# Mutating a minibinder against a Lactobacillaceae nitroreductase domain-containing protein

The target was a nitroreductase domain-containing protein from Lactobacillaceae.

Target sequence: MILFGANHEKLWDIVGKRLKSEVPTKEAYQKTLEKINAFKSAFGTVMYYTDMDVVHRFENDFALYADNFAEWAEQAQGNAQFTVWTSLAENGIGANLQHYNPLIDDEVKEAFGIPDSWKLRAQMDFGSIEAPAGEKEFMSDEDRFKVLK

Starting minibinder sequence: MLREFIEGLSREEREGYITAIIELALPKLERATSSSGEAIRRARRARRRLVRLLRRLERKHGVDLEDVIRSFR

Predicted complex (target, then binder):
Amino acid sequence: MILFGANHEKLWDIVGKRLKSEVPTKEAYQKTLEKINAFKSAFGTVMYYTDMDVVHRFENDFALYADNFAEWAEQAQGNAQFTVWTSLAENGIGANLQHYNPLIDDEVKEAFGIPDSWKLRAQMDFGSIEAPAGEKEFMSDEDRFKVLK
Amino acid sequence: MLREFIEGLSREEREGYITAIIELALPKLERATSSSGEAIRRARRARRRLVRLLRRLERKHGVDLEDVIRSFR
Repeated sequence: MILFGANHEKLWDIVGKRLKSEVPTKEAYQKTLEKINAFKSAFGTVMYYTDMDVVHRFENDFALYADNFAEWAEQAQGNAQFTVWTSLAENGIGANLQHYNPLIDDEVKEAFGIPDSWKLRAQMDFGSIEAPAGEKEFMSDEDRFKVLK
Repeated sequence: MLREFIEGLSREEREGYITAIIELALPKLERATSSSGEAIRRARRARRRLVRLLRRLERKHGVDLEDVIRSFR
């Protein structure tokens, strides 16, 4: 589900309002709002859902693997999110991955008419390339990989 | 050139471009991880939609998008 304009802004207003009860002080909440308002100022948001009716159907049809399908659905989310994220980046569109689920799920469901079987897994705000990524240190290849020949 | 192209788009054009990128990304993943004829057809349809959009924007804005279009092969 892709949110633009007023719907994108509505999402982040829901998030900002819901987080008020999750922080202990006005000062902490002000910092939280600054972060949420930065996401709201982005161009749009991708909302990532898993249809749990589909997962349960696989569990029933392939009962030998019933315990694995929830885990495989989460791994499939990682694959989908990575593919979209890198496609946006390759086309000059910066994005950030957020996990305000399950905290916002009920309010988002009401606001956007989300089906009962859909489980919210992530939110990816995307915008222009106005904010460059910060520098990161990476593990050496020797620490990340082994090559057996 | 890609930043300048994106900055020159109207809001509606930018929404359409980003939507087309996202709609191509998942069929490409499905095609890469499956031999299914349906996955191949989905990826081809999504690519055709994106290419048609880029050709329209190329004509409207007077820009050369051939390298961008080629990158979606």

All structures and binding changes described here were computed, and none was confirmed by measurement.

## Helix 2 and the target's aromatic patch

With R11E introduced, predicted affinity held steady, and the starting design remained the baseline. The binder's Arg11, early in helix 2, had rested against target Phe43, whereas glutamate only grazed the ring. Reversing the charge and loosening this contact cost little, suggesting a peripheral position.

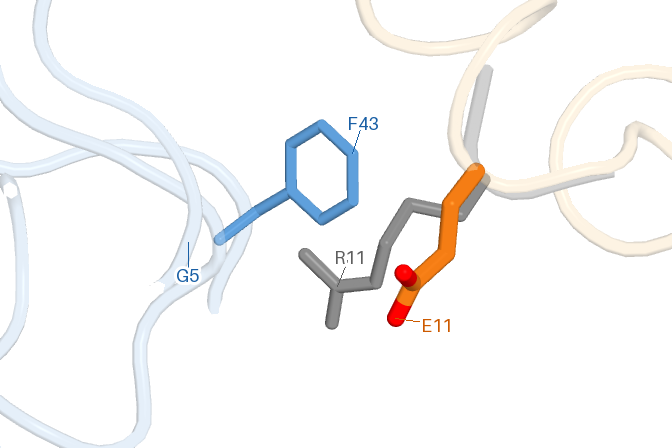
R11E is shown beside target Gly5 and Phe43, with the old side chain in gray, the new one in orange and target residues in blue. Dashes in these pictures mark polar contacts in a single prediction; the text follows the consensus of the predictions, so the two can differ.

Carrying E15L+I18L+F72N, the binder was predicted to be weaker than the baseline. Its Glu15 had lain against target Phe4 and Phe43, its Ile18 had sat among target Phe43, Ile93 and Phe126, and its Phe72, in the terminal loop, had brushed target Asn91. The mutant could not be placed reliably. Leucine branches farther from the backbone than isoleucine and may have fitted that hydrophobic cluster less well, but no mutation could be singled out.

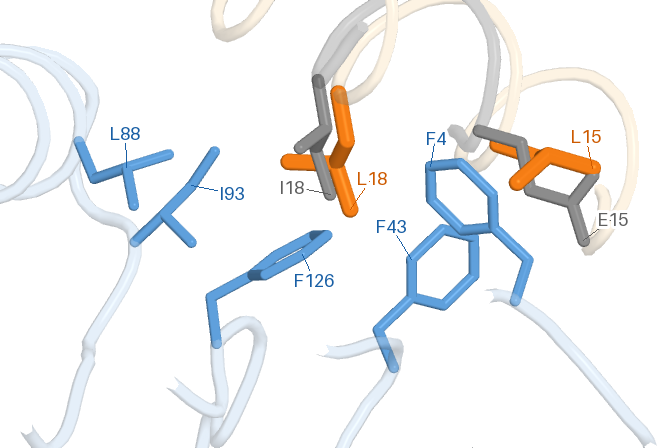
I18L and E15L are shown with target Phe4, Phe43, Leu88, Ile93 and Phe126.

The model suggested that R14T+A25F left affinity lower than before. On binder helix 2, Arg14 had leaned on target Phe43, and Ala25 had fitted against target Thr83 and Val84. No dependable binding arrangement emerged. Threonine may have been too short to reach the ring, or phenylalanine too large for the space that held a methyl group.

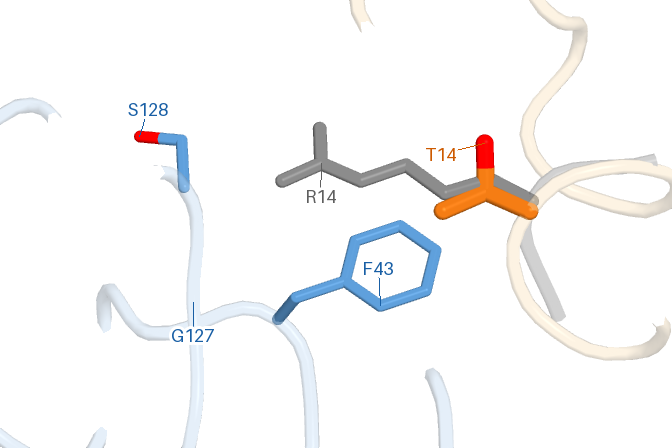
R14T is shown near target Phe43, Gly127 and Ser128, with the variant laid onto the earlier design's pose.

## Helix 1, helix 3 and their neighbours

In predicted binding, the I6N+R14E+F72Q design was impaired. The binder's Ile6, on helix 1, had covered target Gly92, while its Arg14 and Phe72 had met target Phe43 and Asn91, the latter only lightly. The new placement was uncertain. Making two hydrophobic side chains polar could have hurt, as could replacing Arg14 again, but these effects were not separable.

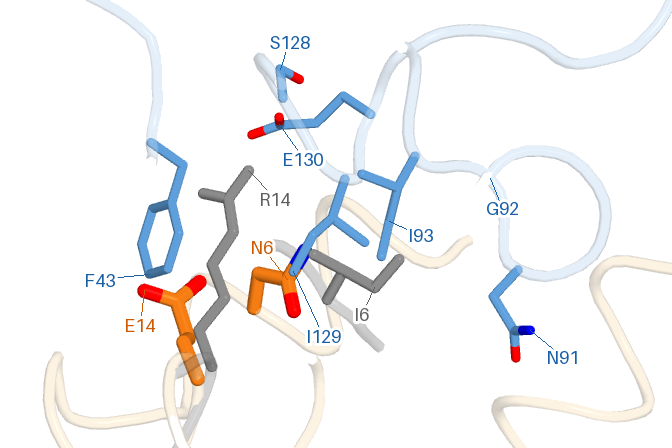
R14E and I6N are shown with target residues including Phe43, Gly92, Ile93 and Ile129.

The A39I mutation was classed as affinity-reducing in the prediction. The binder's Ala39, on helix 3, had made no lasting contact with the target, and the mutant had no trustworthy placement, so contacts did not explain the loss. A bulky, β-branched side chain might have disturbed the binder's own fold.

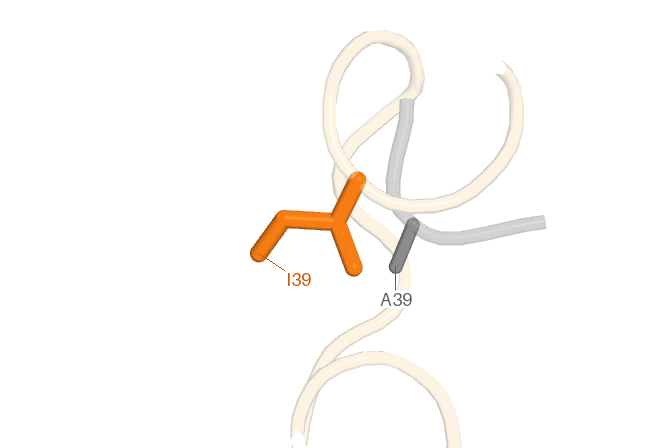
A39I is shown with no target residue close enough to draw.

With L2I+R11S+E15L in place, the binder was expected to underperform the baseline. Its Leu2 had touched target Asn91, its Arg11 target Phe43, and its Glu15 both target Phe4 and Phe43. The mutant complex was too uncertain to reveal new contacts. E15L had now appeared in two weaker designs, which cast suspicion on it without isolating it.

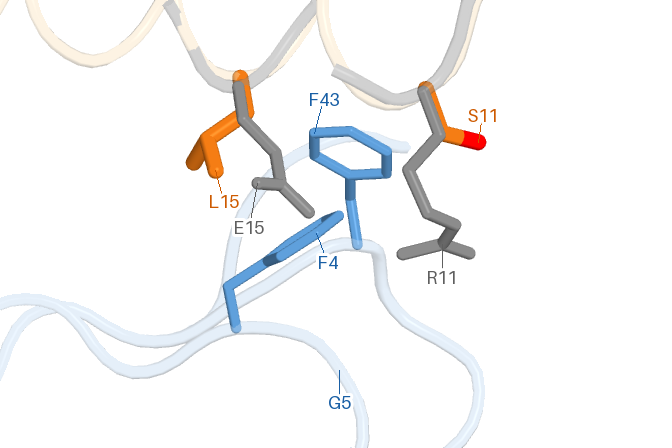
E15L and R11S are shown with target Phe4, Gly5 and Phe43.

With R3A+R11H+F72L introduced, computed affinity stayed about level, and the baseline was kept. Binder position 3 let go of target Ile129, position 72 lost its faint contact with target Asn91, and His11 took over against target Phe43. Elsewhere, binder Leu2 reached target Gly92, binder Ile21 reached target Leu88, and binder Tyr17 hydrogen-bonded to the backbone of target Asn91. Either the lost contacts mattered little or these gains offset them.

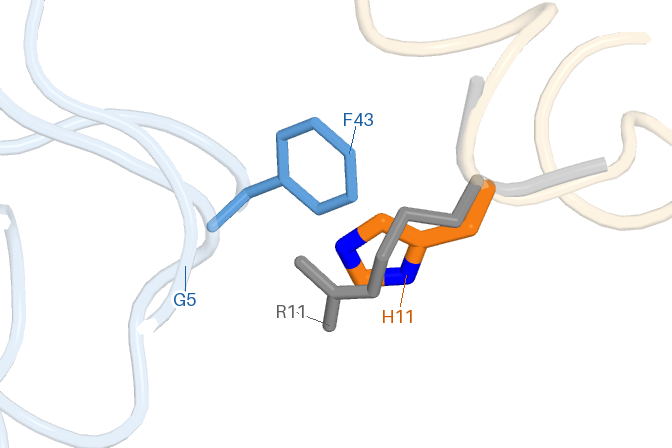
R11H is shown with target Gly5 and Phe43.

Carrying L2F, the design was predicted to bind no differently from the baseline and was not retained. Phenylalanine at the start of binder helix 1 lay against target Asn91, just as leucine had. The larger ring found no additional partner, which may be why it brought no benefit.

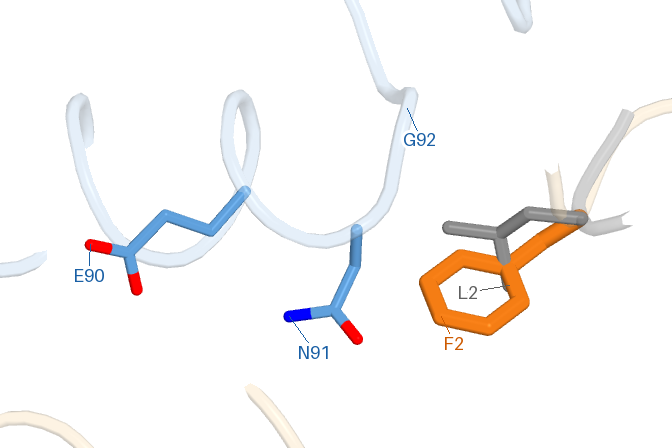
L2F is shown with target Glu90, Asn91 and Gly92.

## Along the binding face of helix 2

The model suggested that R11E+T19P left affinity far lower than before. The binder's Thr19 had contacted target Ile2, and its Arg11 target Phe43, but the mutant had no credible bound position. Because R11E alone had been neutral, proline was the likely cause. It lacks the backbone amide hydrogen that a helix needs, and probably distorted the middle of the main binding helix.

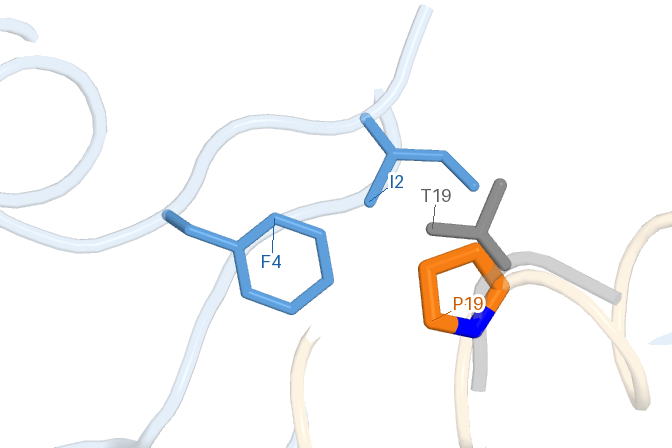
T19P is shown with target Ile2 and Phe4.

In modelled binding, the R11I+L29T design was essentially unchanged, so the baseline stood. Binder Ile11 kept the contact with target Phe43, again showing how tolerant that position was. Farther along helix 2, binder Leu29 had spanned target Asn79 and Thr83, whereas threonine only skimmed the latter. That end of the interface apparently did not require a large side chain.

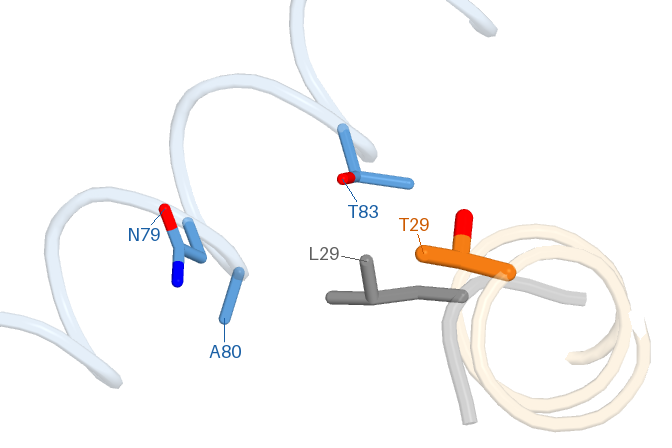
L29T is shown with target Asn79, Ala80 and Thr83.

## The hydrophobic cluster and target Asn91

The prediction classed I18T+V68H as affinity-enhancing, and this design became the baseline. Binder Thr18 kept isoleucine's contacts with target Ile93 and Phe126 but exchanged target Phe43 for Phe4. On helix 4, where binder Val68 had made no persistent contact, histidine lay against target Asn91 and hydrogen-bonded to it.

Binder Tyr17 also gained a hydrogen bond to the backbone of target Asn91 and a contact with target Ile93, while binder Leu2 reached target Gly92. A polar partner for the asparagine was a plausible source of the gain, although the two mutations were not tested apart here.

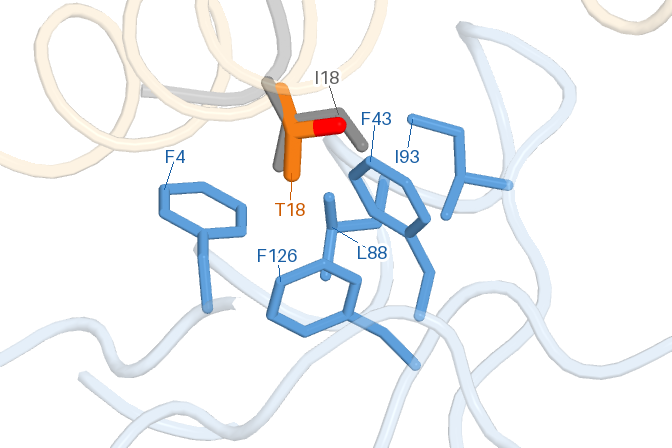
I18T is shown with target Phe4, Phe43, Leu88, Ile93 and Phe126.

With F72I in place, the binder outperformed the baseline in the prediction, and the mutation was carried forward. Binder Phe72 had by then settled against target Asn91, which isoleucine scarcely reached. Meanwhile, binder Lys28 gained a hydrogen bond to target Ser87. The reduced local contact did not explain the gain, though removing the ring may have let the helices seat more comfortably.

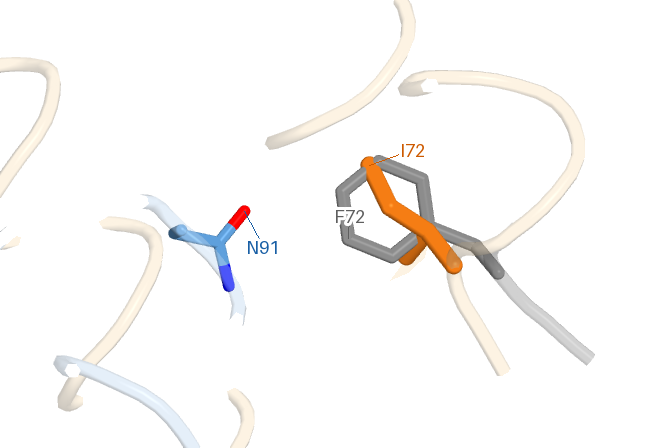
F72I is shown with target Asn91.

With T19I+I21V+S35G introduced, predicted affinity rose, and all three mutations entered the baseline. Binder Thr19 had been only glancing off target Ile2 and Phe4, whereas Ile19 lay firmly on the Phe4 ring. Binder Val21 preserved the contacts with target Ser87, Leu88 and Asn91, and loop position 35 stayed unengaged.

Binder Tyr17 gained a hydrogen bond to target Asn91, although binder Ile22 lost target Val84 and binder Lys28 lost its bond to target Ser87. Better hydrophobic cover of target Phe4 was a reasonable explanation, but the credit belonged to the set.

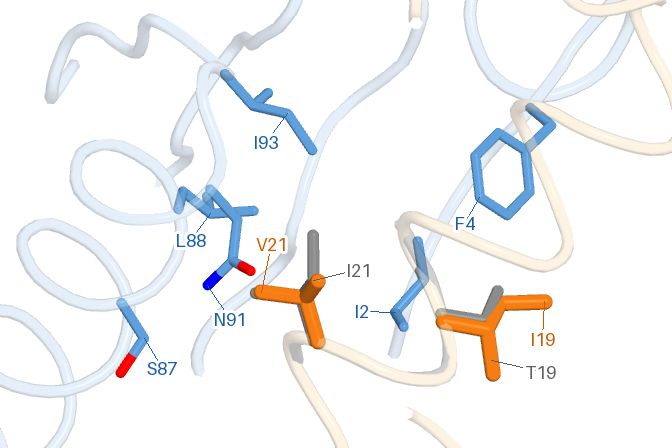
I21V and T19I are shown with target Ile2, Phe4, Ser87, Leu88, Asn91 and Ile93.

Carrying H68F, the binder was expected to be weaker than the baseline. Phenylalanine still lay against target Asn91 but could not make histidine's hydrogen bond, and binder Tyr17 also lost a hydrogen bond to that residue. This single mutation suggested that the asparagine needed polar partners, and that an aromatic ring alone was insufficient.

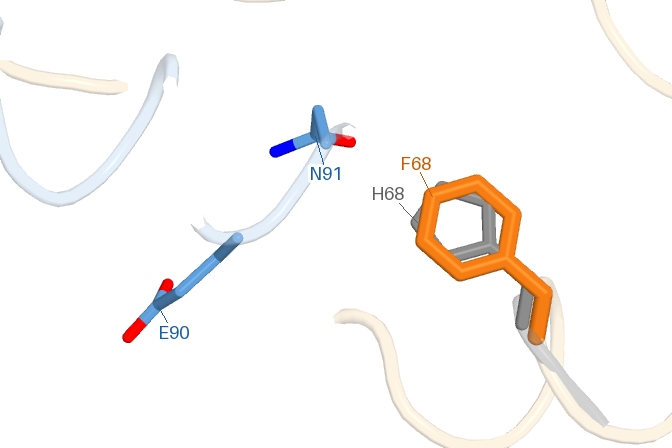
H68F is shown with target Glu90 and Asn91.

The model suggested that T18G left affinity much lower than before. Binder Thr18 had nestled among target Phe4, Ile93 and Phe126, whereas glycine made only faint contact with target Leu88, Ile93 and Phe126. Binder Arg11 and Glu15 both lost target Phe43, and new contacts from binder Ile6 to target Phe43 and binder Ile22 to target Phe126 did not compensate. Glycine probably left a cavity at the centre of the interface and may also have loosened the helix.

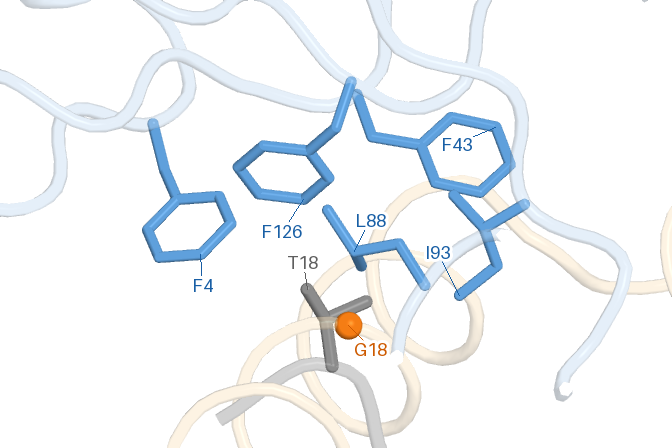
T18G is shown with target Phe4, Phe43, Leu88, Ile93 and Phe126.

## The rim and the outward faces of the helices

In predicted binding, the R3N+E15N design was impaired. Binder Arg3 had no stable contact in this baseline, and asparagine merely brushed target Gly92. Binder Asn15 kept target Phe4 but lost Phe43, while binder Arg11 parted from target Phe43 and binder Thr18 from target Phe4. Like leucine, asparagine has less reach than glutamate and may have been unable to span both rings, though neither replacement was tested alone.

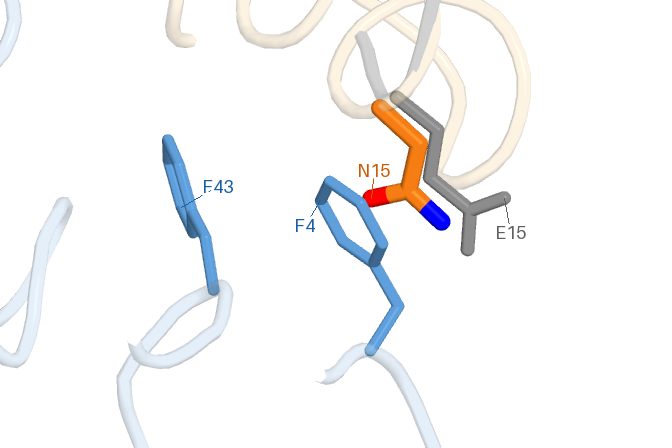
E15N is shown with target Phe4 and Phe43.

The prediction classed E7R+E23T+L24H as strongly affinity-reducing. None of these binder positions, on helices 1 and 2, held a regular target contact before or after. Nevertheless the binder shifted: its Tyr17 lost a hydrogen bond to target Asn91, its Ile22 left target Leu88, and its Leu26 left target Ala80. The damage seemed indirect, perhaps arising from altered stability or packing of helix 2.

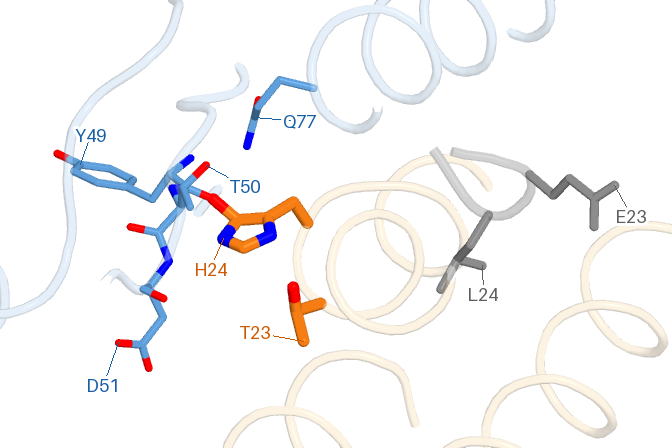
L24H and E23T are shown with target Tyr49, Thr50, Asp51 and Gln77, with the old binder laid onto the new pose.

With E7R+G16A+T33Q in place, the binder roughly matched the baseline in computed affinity, and the mutations were not adopted. Binder positions 7 and 16 stayed off the target, Gln33 picked up a slight contact with target Asn79, and binder Lys28 lost a salt bridge to target Glu90. Since E7R was tolerated here, E23T, L24H or both became the likelier cause of the preceding loss.

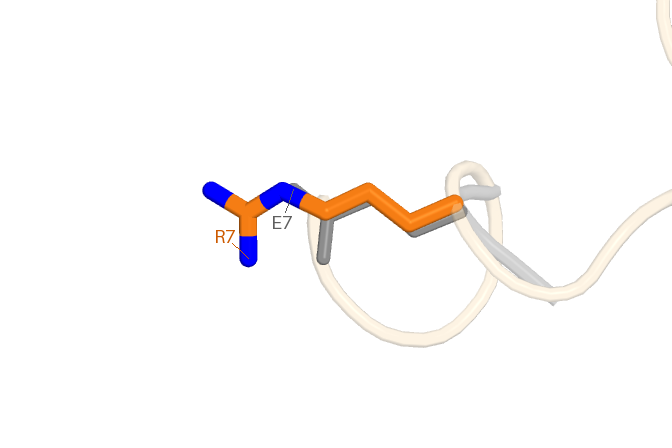
E7R is shown with no target residue near enough to draw.

## The interface as a whole

The best design carried I18T+T19I+I21V+S35G+V68H+F72I. It was predicted to bind far better than the starting design, with a confidently modelled interface.

Final sequence: MLREFIEGLSREEREGYTIAVIELALPKLERATSGSGEAIRRARRARRRLVRLLRRLERKHGVDLEDHIRSIR

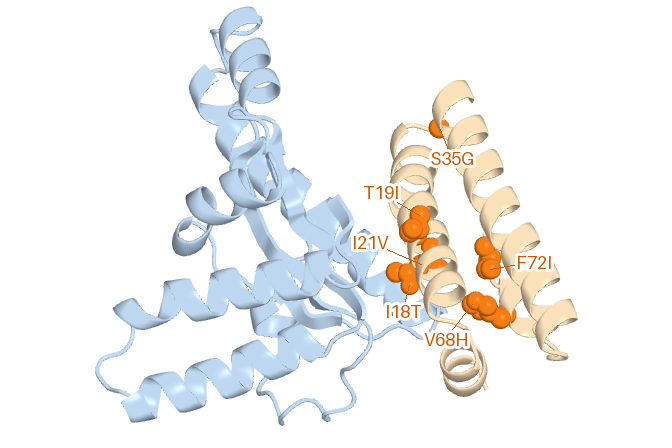
The whole final complex is shown with the target in pale blue, the binder in pale orange and the side chains that differ from the start as orange spheres.

The predictions favored an intact helix 2 laid across the target's hydrophobic surface. Binder position 18 needed a side chain to sit among target Phe4, Ile93 and Phe126, and compact, β-branched threonine served well. The best design flanked it with hydrophobic Ile19, Val21 and Ile22. It also kept long side chains at binder positions 14 and 15 against target Phe43, and a small one at position 25, although the evidence for these came from combined mutations.

Around target Asn91, the predictions favored hydrogen bonds from binder Tyr17 and His68, with isoleucine preferred to phenylalanine at binder position 72. Binder position 11 tolerated varied chemistry, and positions 2 and 29 each accepted a substitution. The clearest things to avoid in the binder were glycine at 18, proline at 19 and a nonpolar ring at 68. Added bulk at 39 and the design that changed 23 and 24 were also predicted to weaken binding, so even positions that did not touch the target could not be assumed free to vary.